Side-chain swaps in an antibody Fv against Salvia SUMO

The target is the small ubiquitin-related modifier (SUMO) from Salvia: MGESTTADQRKVAISIKSQDGDKMFFRVARDKKIQELLKIYCKGKNYLYREVSFIHNGDRIQPNQTLFQLGIEDGDEIAAMQHQSGGGNLSAFA

The starting Fv has a heavy chain (HC) and a light chain (LC), each numbered sequentially: VH: QVQLVQSGAEVKKPGASVKVSCKASGYTSPRVPIHWVRQAPGQGLEWMGWILPSRGKPNYAQKVQGRVTMTADTSTSTAYMDLRSLRSDDTAVYYCARTTEYGGFGVWGQGTTVTVSS VL: DIVMTQTPLSLSVTPGQPASISCKSSQSLLDFDGDSALYWYLQKPGQPPQLLIYEASNRESGVPDRFSGSGSGTDFTLKISRVEAEDVGIYYCMQRLGFPATFGQGTKVEIK

A model of the two together, with the target as the first chain:
Amino acid sequence: MGESTTADQRKVAISIKSQDGDKMFFRVARDKKIQELLKIYCKGKNYLYREVSFIHNGDRIQPNQTLFQLGIEDGDEIAAMQHQSGGGNLSAFA
Amino acid sequence: QVQLVQSGAEVKKPGASVKVSCKASGYTSPRVPIHWVRQAPGQGLEWMGWILPSRGKPNYAQKVQGRVTMTADTSTSTAYMDLRSLRSDDTAVYYCARTTEYGGFGVWGQGTTVTVSS
Amino acid sequence: DIVMTQTPLSLSVTPGQPASISCKSSQSLLDFDGDSALYWYLQKPGQPPQLLIYEASNRESGVPDRFSGSGSGTDFTLKISRVEAEDVGIYYCMQRLGFPATFGQGTKVEIK
């Protein structure tokens, strides 16, 4: 594998946006399973991973897929939606 | 081998707009973004944003948000940067650049000088 | 924004002597995969910038081996083992970890 001006990029720059509008930016290889990234994001935000849903292009992310398999491209944004315990309504992060 | 050829120099008055083109010679993947970088006279480099041609969605630096539109026409392999409401501090050389597979800006256009003066 | 600070801002070098340029970032540039999102460019007089070093330490194709990059995290160095006349210009570091991408202020290298 050599450098080429015609080759697709090996890594993508993406963001994960919380409900309060805060964004974290990541640069990550396309062949990485997204779950690894999502868990690190949750650690960084002090979120419980199992209480957060992640949305890309309107669809809930399948965590065992790679960024490539999910069709994630440079500049894409993932929405992080914190689950509210015991209710059917989401609320803003406190 | 890919080359980026930009449109010619422009002289504008404050309040006007300028549209700079950036045409790729040879094949370029639409999944490789085109970045725009400007350089005011005697100053350093300032990143302005990128566009990913396959999605047509740009990402702009906050400083120029609201005044810039970046577009791409994949049928002609040409990217465009339209900067509106020009001010004298927009006087700069404007470059387009294409990334390598490792994320650096490996191919640069020759630059387009935009002069904004009253 | 990630602030990139270069030192020195100007450097006058006797031909054939080494040169060293420092670039410091306001936060770690390690990406998710452990690579540094740090790039070095040379802008020769009257020319667009050209990529010299990608991911902190890798020479771009066609770049002479007298150029080398090192560092990780927040502290990075570009070295030129023997400065030649064609190396005159302004050197910039750039990060691509955060949004927006940002450049250092530049280091002007001259022959004395």

Every structure and every verdict on binding here comes from computation, not from experiment.

What happens with HC R31W + LC D33S? HC R31 forms salt bridges with target D8 and E73, and LC D33 with target K11 and K32. The pair underperforms the starting design by a wide margin in silico and is dropped. The tryptophan rests against target E73, the serine only grazes the lysines, and the Fv shifts, losing contacts with target T6, D8 and Q9. Removing charge pairs from both chains is the likely cost, though neither swap can be blamed alone.

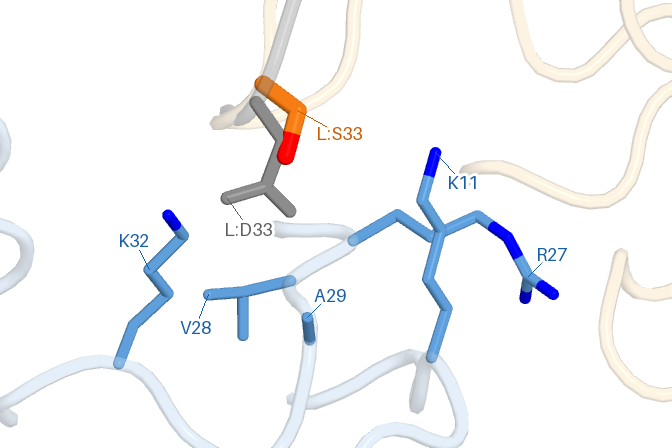
LC D33S is shown near target K11, A29 and K32, with the old side chain gray, the new one orange and target residues blue. The close-ups each come from a single predicted structure, whose polar contacts are dashed; some don't hold up in repeat predictions, and the text doesn't count them.

Can amides stand in for acids, as in LC D31Q + LC D35Q? Both aspartates pair with target K11, and LC D31 also lies against target R27. This variant greatly underperforms the running best, still the starting design. It has no reliable modelled placement, so its contacts are unknown. Glutamine can form hydrogen bonds but has no charge, which suggests that target K11 needs acidic partners.

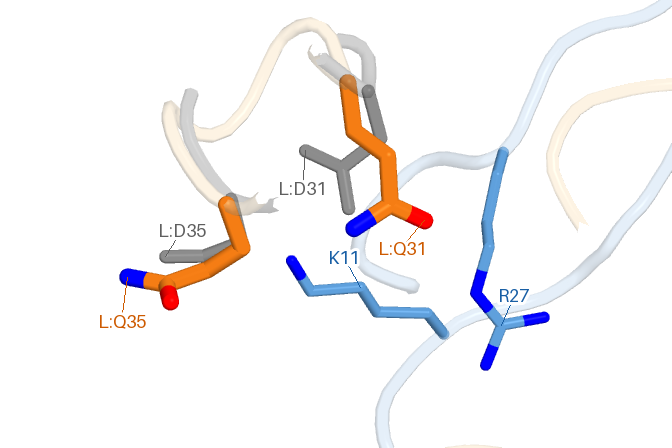
LC D31Q + LC D35Q is laid onto the earlier design's pose beside target K11 and R27.

How does HC E101S + LC R96H fare? HC E101 holds target R10 through a salt bridge and a backbone hydrogen bond, while LC R96 pairs with target D74 but sits near the like charge of target R27. The computed result is about level, and neither swap is kept. The serine makes a backbone bond with target K11, and the histidine hydrogen-bonds to target R27. New bonds and less repulsion may offset the lost salt bridges.

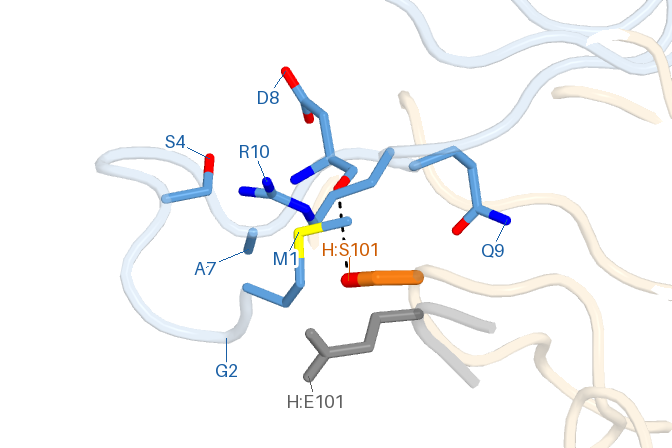
HC E101S is shown with target A7, D8, Q9 and R10.

What comes of HC W50I + LC R96D? HC W50 covers target D74 and G75, and LC R96 supplies a positive partner for that same D74. In silico, the variant underperforms heavily and is set aside. The new aspartate pairs with target R27 and the isoleucine still touches target D74, but the Fv moves and loses contacts with target T6 and D8. An attractive new charge pair, it seems, need not suit the rest of the interface, although the smaller HC side chain could also be responsible.

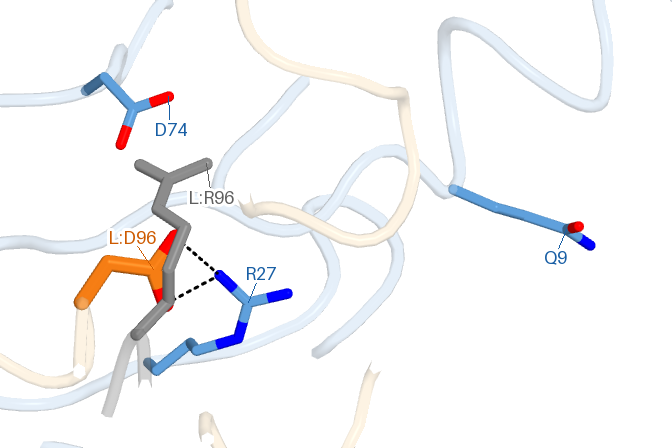
LC R96D is shown with target Q9, R27 and D74.

Does HC P33N + HC E101P change the picture? HC P33 nestles against target Q9 and D74, and HC E101 touches target A7 as well as pairing with R10. The combination underperforms the running best and is not kept. The asparagine hydrogen-bonds to target D74 but gives up Q9, while the new proline keeps the backbone bond to target R10 without the salt bridge. Packing on target T5 and T6 also goes. These losses may add up, but this round cannot separate the swaps.

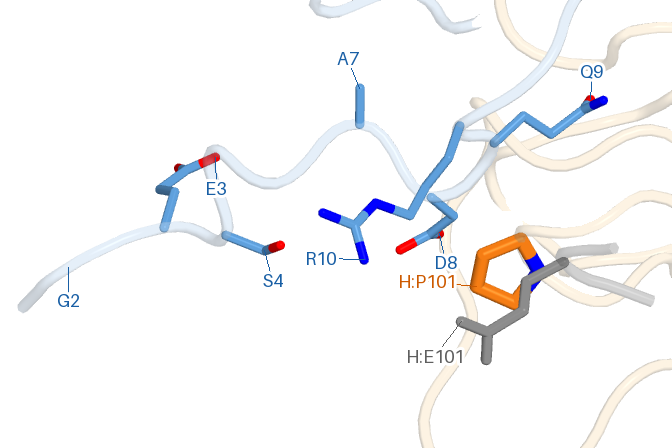
HC E101P is shown beside target A7, D8, Q9 and R10.

What about LC D33Y + LC R96H? LC D33 bridges target K11 and K32 and bonds to the backbone of A29, and LC R96 pairs with target D74. The variant underperforms severely in silico and is discarded. No dependable pose emerges. Since LC R96H was tolerated in another pairing, suspicion falls on placing a bulky, neutral ring between the target's lysines.

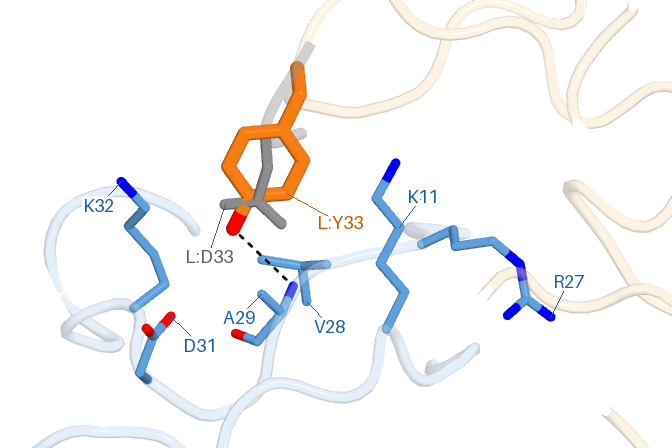
LC D33Y is shown among target K11, R27, A29 and K32.

Where does HC R31H + HC K57T lead? HC R31 pairs with target D8 and E73 but lies close to the positive target R30, and HC K57 has no lasting contact. This pair outperforms the starting design in silico and becomes the running best. The histidine hydrogen-bonds to target E73, which also gains HC S54 and HC R55 as polar partners, and HC T100 gains a backbone bond to target Q9. LC D33 loses its salt bridge to target K11. A shorter, largely neutral side chain plausibly eases repulsion and lets its neighbors settle, though HC T57, still out of contact, may contribute indirectly.

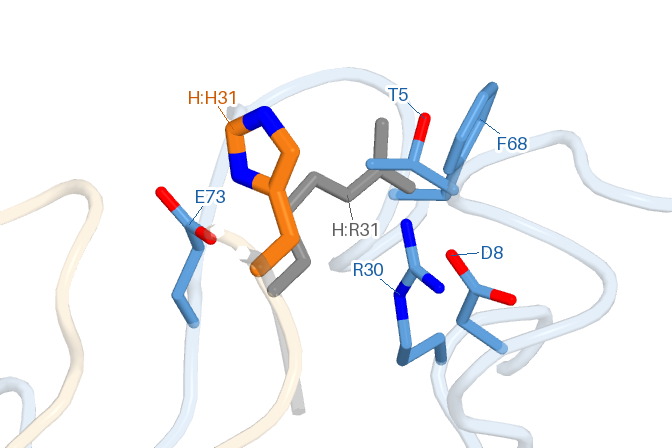
HC R31H is shown with target D8, R30 and E73.

On this new background, what does HC P33A + HC E101S do? HC P33 touches target Q9 and D74, and HC E101 now meets target R10 through packing and a backbone bond only. The variant roughly ties with the running best, which stays. The alanine scarcely reaches target D74, while the serine bonds to the target backbone at D8, R10 and K11. Those gains may be cancelled as HC T99 and HC T100 let go of target Q9.

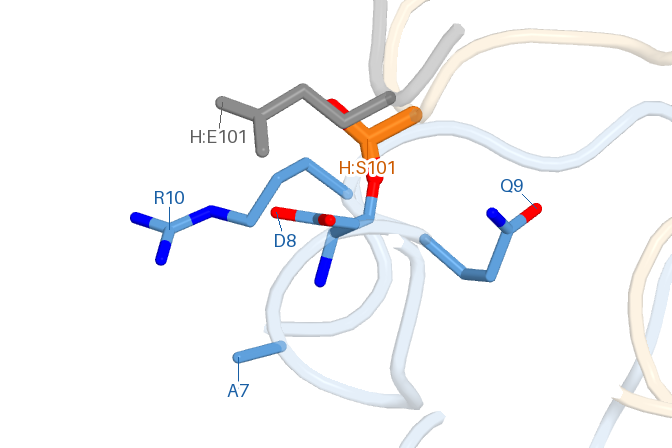
HC E101S is shown alongside target A7 through R10.

And HC E101P by itself? The glutamate lies against target R10, bonded backbone to backbone. The single swap outperforms the running best in silico and is carried forward. Proline keeps those contacts and adds packing on target D8 and a backbone bond with target K11, while LC D33 regains its salt bridge to that lysine. The ring probably holds the loop in a shape that matches the target backbone, which the more flexible serine would not enforce. Its earlier showing may therefore reflect HC P33N or the different background.

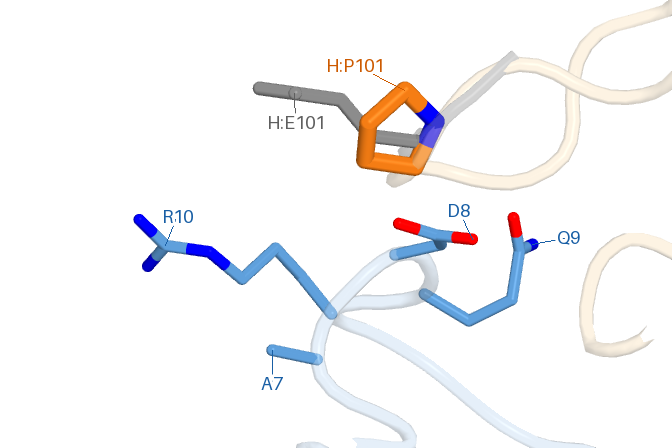
HC E101P is shown next to target A7, D8, Q9 and R10.

What is the effect of LC G98Y? The glycine makes no persistent contact with the target. The swap sharply underperforms the running best and is dropped. Tyrosine finds no steady partner either, and elsewhere LC R96 gains a salt bridge to target D74 and LC F99 gains packing on target F25. The contacts do not explain this result.

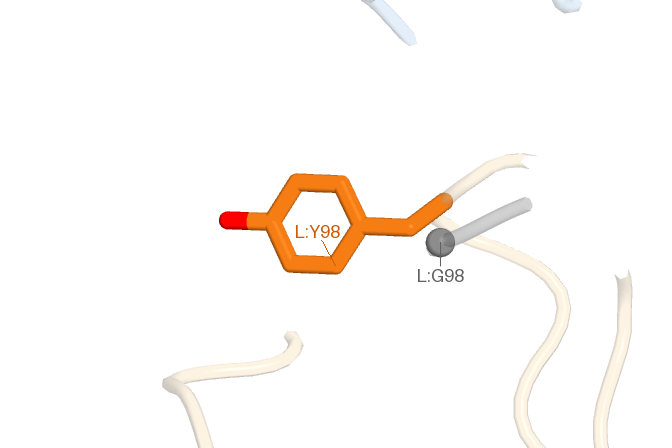
LC G98Y is shown with no target residue near enough to draw.

How does the model treat HC T100F + LC D31T? HC T100 makes a backbone hydrogen bond to target Q9, and LC D31 pairs with target K11 while leaning on R27. The pair underperforms by a large margin, leaving the running best in place. The complex cannot be placed with confidence, as in the other round that removed LC D31. That hints at a need for this acid, although the bulky phenylalanine could also disturb its own loop.

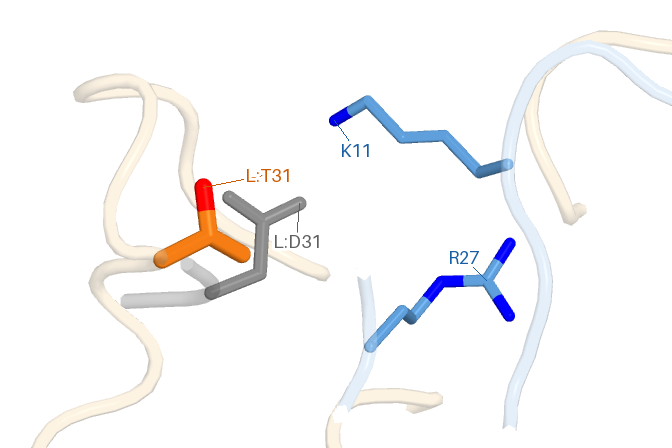
LC D31T is laid onto the earlier design's pose near target K11 and R27.

What follows from HC T99S + LC P100T? HC T99 hydrogen-bonds to target Q9, whereas LC P100 has no stable contact. In silico the variant outperforms the running best, and both swaps are kept. The serine only brushes target Q9 and the threonine stays out of contact, but LC R96 pairs with target D74 and LC F99 gains packing on target A13 and I14. Replacing the proline may let the LC loop seat its other residues better, though neither swap is tested alone.

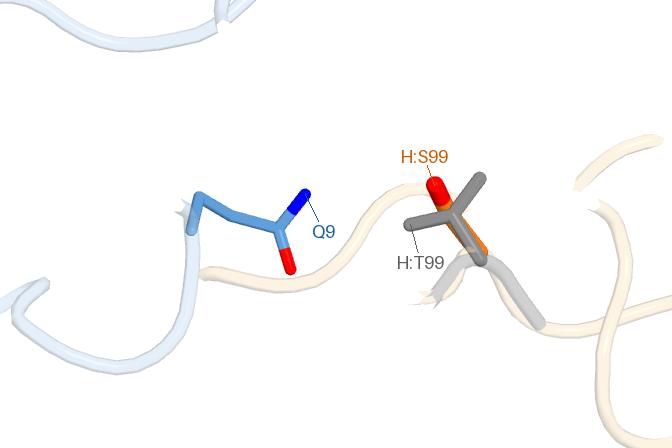
HC T99S is shown with target Q9.

How does HC P101E + LC G98L compare? HC P101 lies on target D8 and R10 with backbone bonds to R10 and K11, and LC G98 just skims target A13. The outcome is essentially unchanged, so the running best stands. Glutamate retains only the backbone bond to target R10, while leucine reaches target F25 and F26. New hydrophobic packing may compensate for giving up the proline. Evidently LC position 98 can accept a side chain, at least on this background.

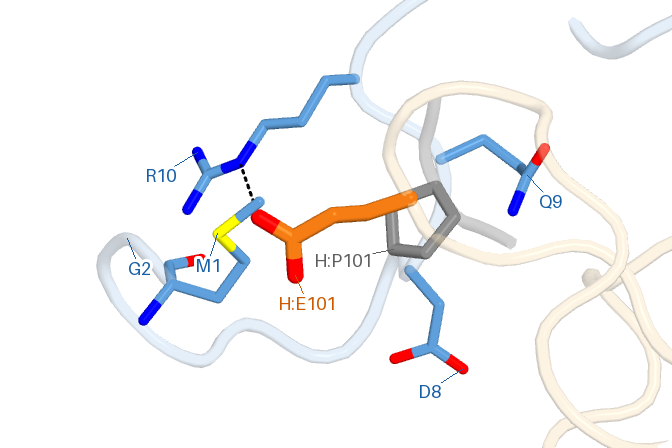
HC P101E is shown with target D8, Q9 and R10.

What does HC S29M + HC W50Y bring? HC S29 has marginal contact with target D8, and HC W50 spans target D74 and G75. The pair performs on a par with the running best and is not adopted. Methionine finds no steady partner, while tyrosine stays against target D74 and hydrogen-bonds to it and to the G75 backbone. A smaller aromatic ring with a hydroxyl appears able to do the tryptophan's job.

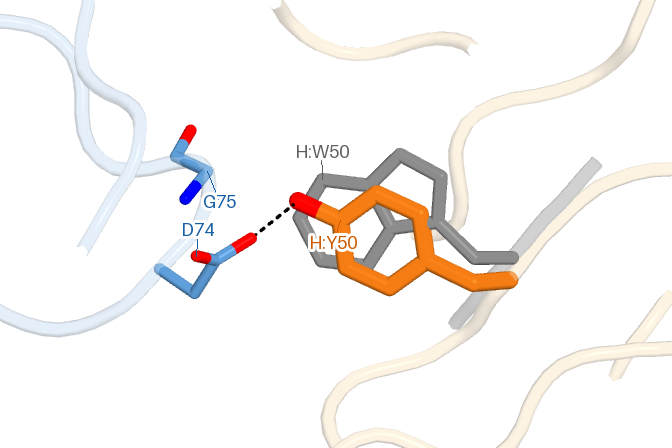
HC W50Y is shown beside target D74 and G75.

What if leucine and arginine trade places, in HC L52R + HC R55L? HC L52 rests on target E73, and HC R55 pairs with target E73 and D76 and bonds to the G71 backbone. The computed result is a draw, and the running best is retained. The new arginine takes over the salt bridges and the leucine touches target G75, while HC S54 loses its bond to target E73. This acidic loop seems to accept a positive charge from either position.

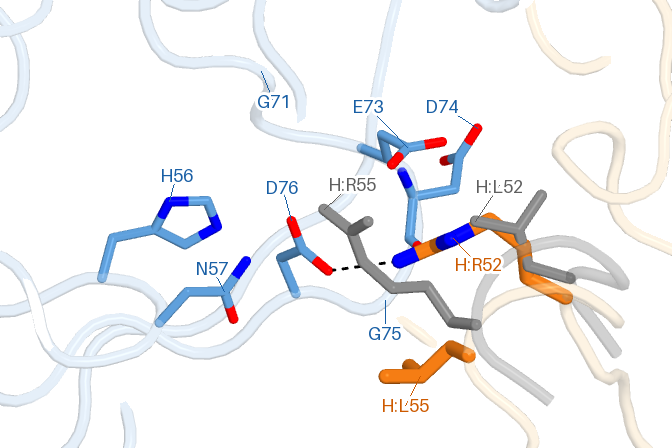
HC L52R + HC R55L is shown with target G71, E73, D74, G75 and D76.

How does HC W50R + LC R96K turn out? HC W50 lies over target D74 and G75, and LC R96 pairs with D74 close to target R27. The variant about matches the running best in silico and is not carried forward. The new arginine forms a salt bridge with target D74, while the lysine loses that pairing and hardly meets R27. The target's aspartate has changed partners, which may explain the balance.

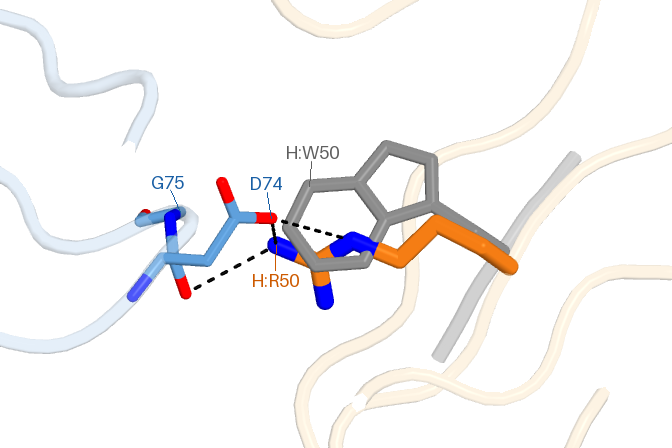
HC W50R is shown near target D74 and G75.

What results from HC P33K + LC Y39S? HC P33 fits against target Q9 and D74, and LC Y39 lightly touches target R27. The pair underperforms the running best in silico and is dropped. Lysine pairs with target D74 but brings its charge near target R27, the serine makes no steady contact, and HC T100 loses its backbone bond to target Q9. Repulsion and lost packing may outweigh the new salt bridge, though removing the tyrosine could matter too.

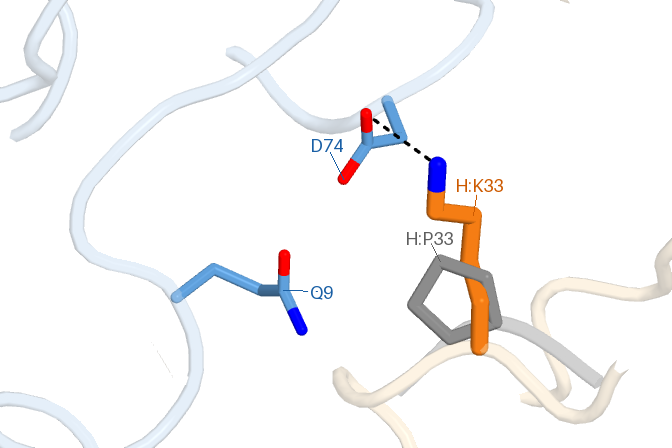
HC P33K is shown with target Q9 and D74.

The overall best design carries HC R31H + HC K57T + HC T99S + HC E101P + LC P100T. It far outperforms the starting design in silico, and its interface is predicted with confidence.

Its sequence is: VH: QVQLVQSGAEVKKPGASVKVSCKASGYTSPHVPIHWVRQAPGQGLEWMGWILPSRGTPNYAQKVQGRVTMTADTSTSTAYMDLRSLRSDDTAVYYCARSTPYGGFGVWGQGTTVTVSS VL: DIVMTQTPLSLSVTPGQPASISCKSSQSLLDFDGDSALYWYLQKPGQPPQLLIYEASNRESGVPDRFSGSGSGTDFTLKISRVEAEDVGIYYCMQRLGFTATFGQGTKVEIK

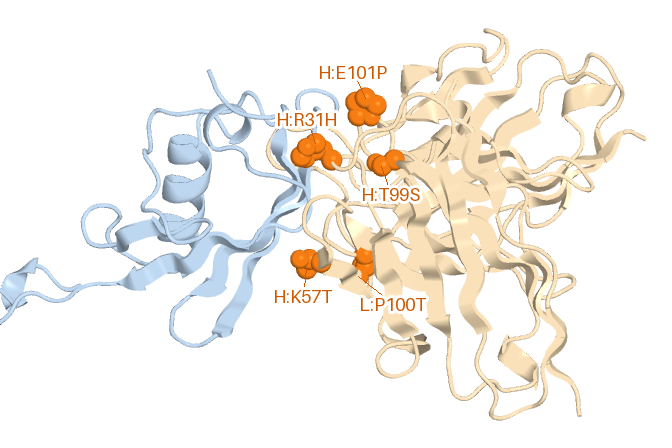
The whole final complex is shown with the target pale blue, the binder pale orange and side chains that differ from the start as orange spheres.

The predictions favor a binder that answers each charged patch of this target separately. On the basic side, LC D31, D33, D35 and E55 surround target K11, with LC D33 also reaching target K32. Aromatic packing accompanies these charges, although neither residue involved is swapped here: LC F32 lies against target V28, L37 and I40, and LC F99 against target A13, I14, S15 and F25.

On the acidic side, the models favor hydrogen-bond donors at HC 31 and HC 54 for target E73, an arginine at HC 55 or HC 52 for target E73 and D76, and an aromatic ring at HC 50 with LC R96 for target D74. An arginine at HC 50 serves about equally when paired with LC R96K. Along target D8 to K11, they favor backbone pairing supported by proline at HC 101. They also favor a compact residue at HC 33, and serine at HC 99 together with threonine at LC 100.

Above all, the predictions argue against neutralizing the LC acids around target K11, since every variant that does so underperforms badly, though always with a second swap present. They also disfavor tyrosine at LC 98 and, on the weaker evidence of paired swaps, tryptophan at HC 31, asparagine or lysine at HC 33, and isoleucine at HC 50 combined with aspartate at LC 96.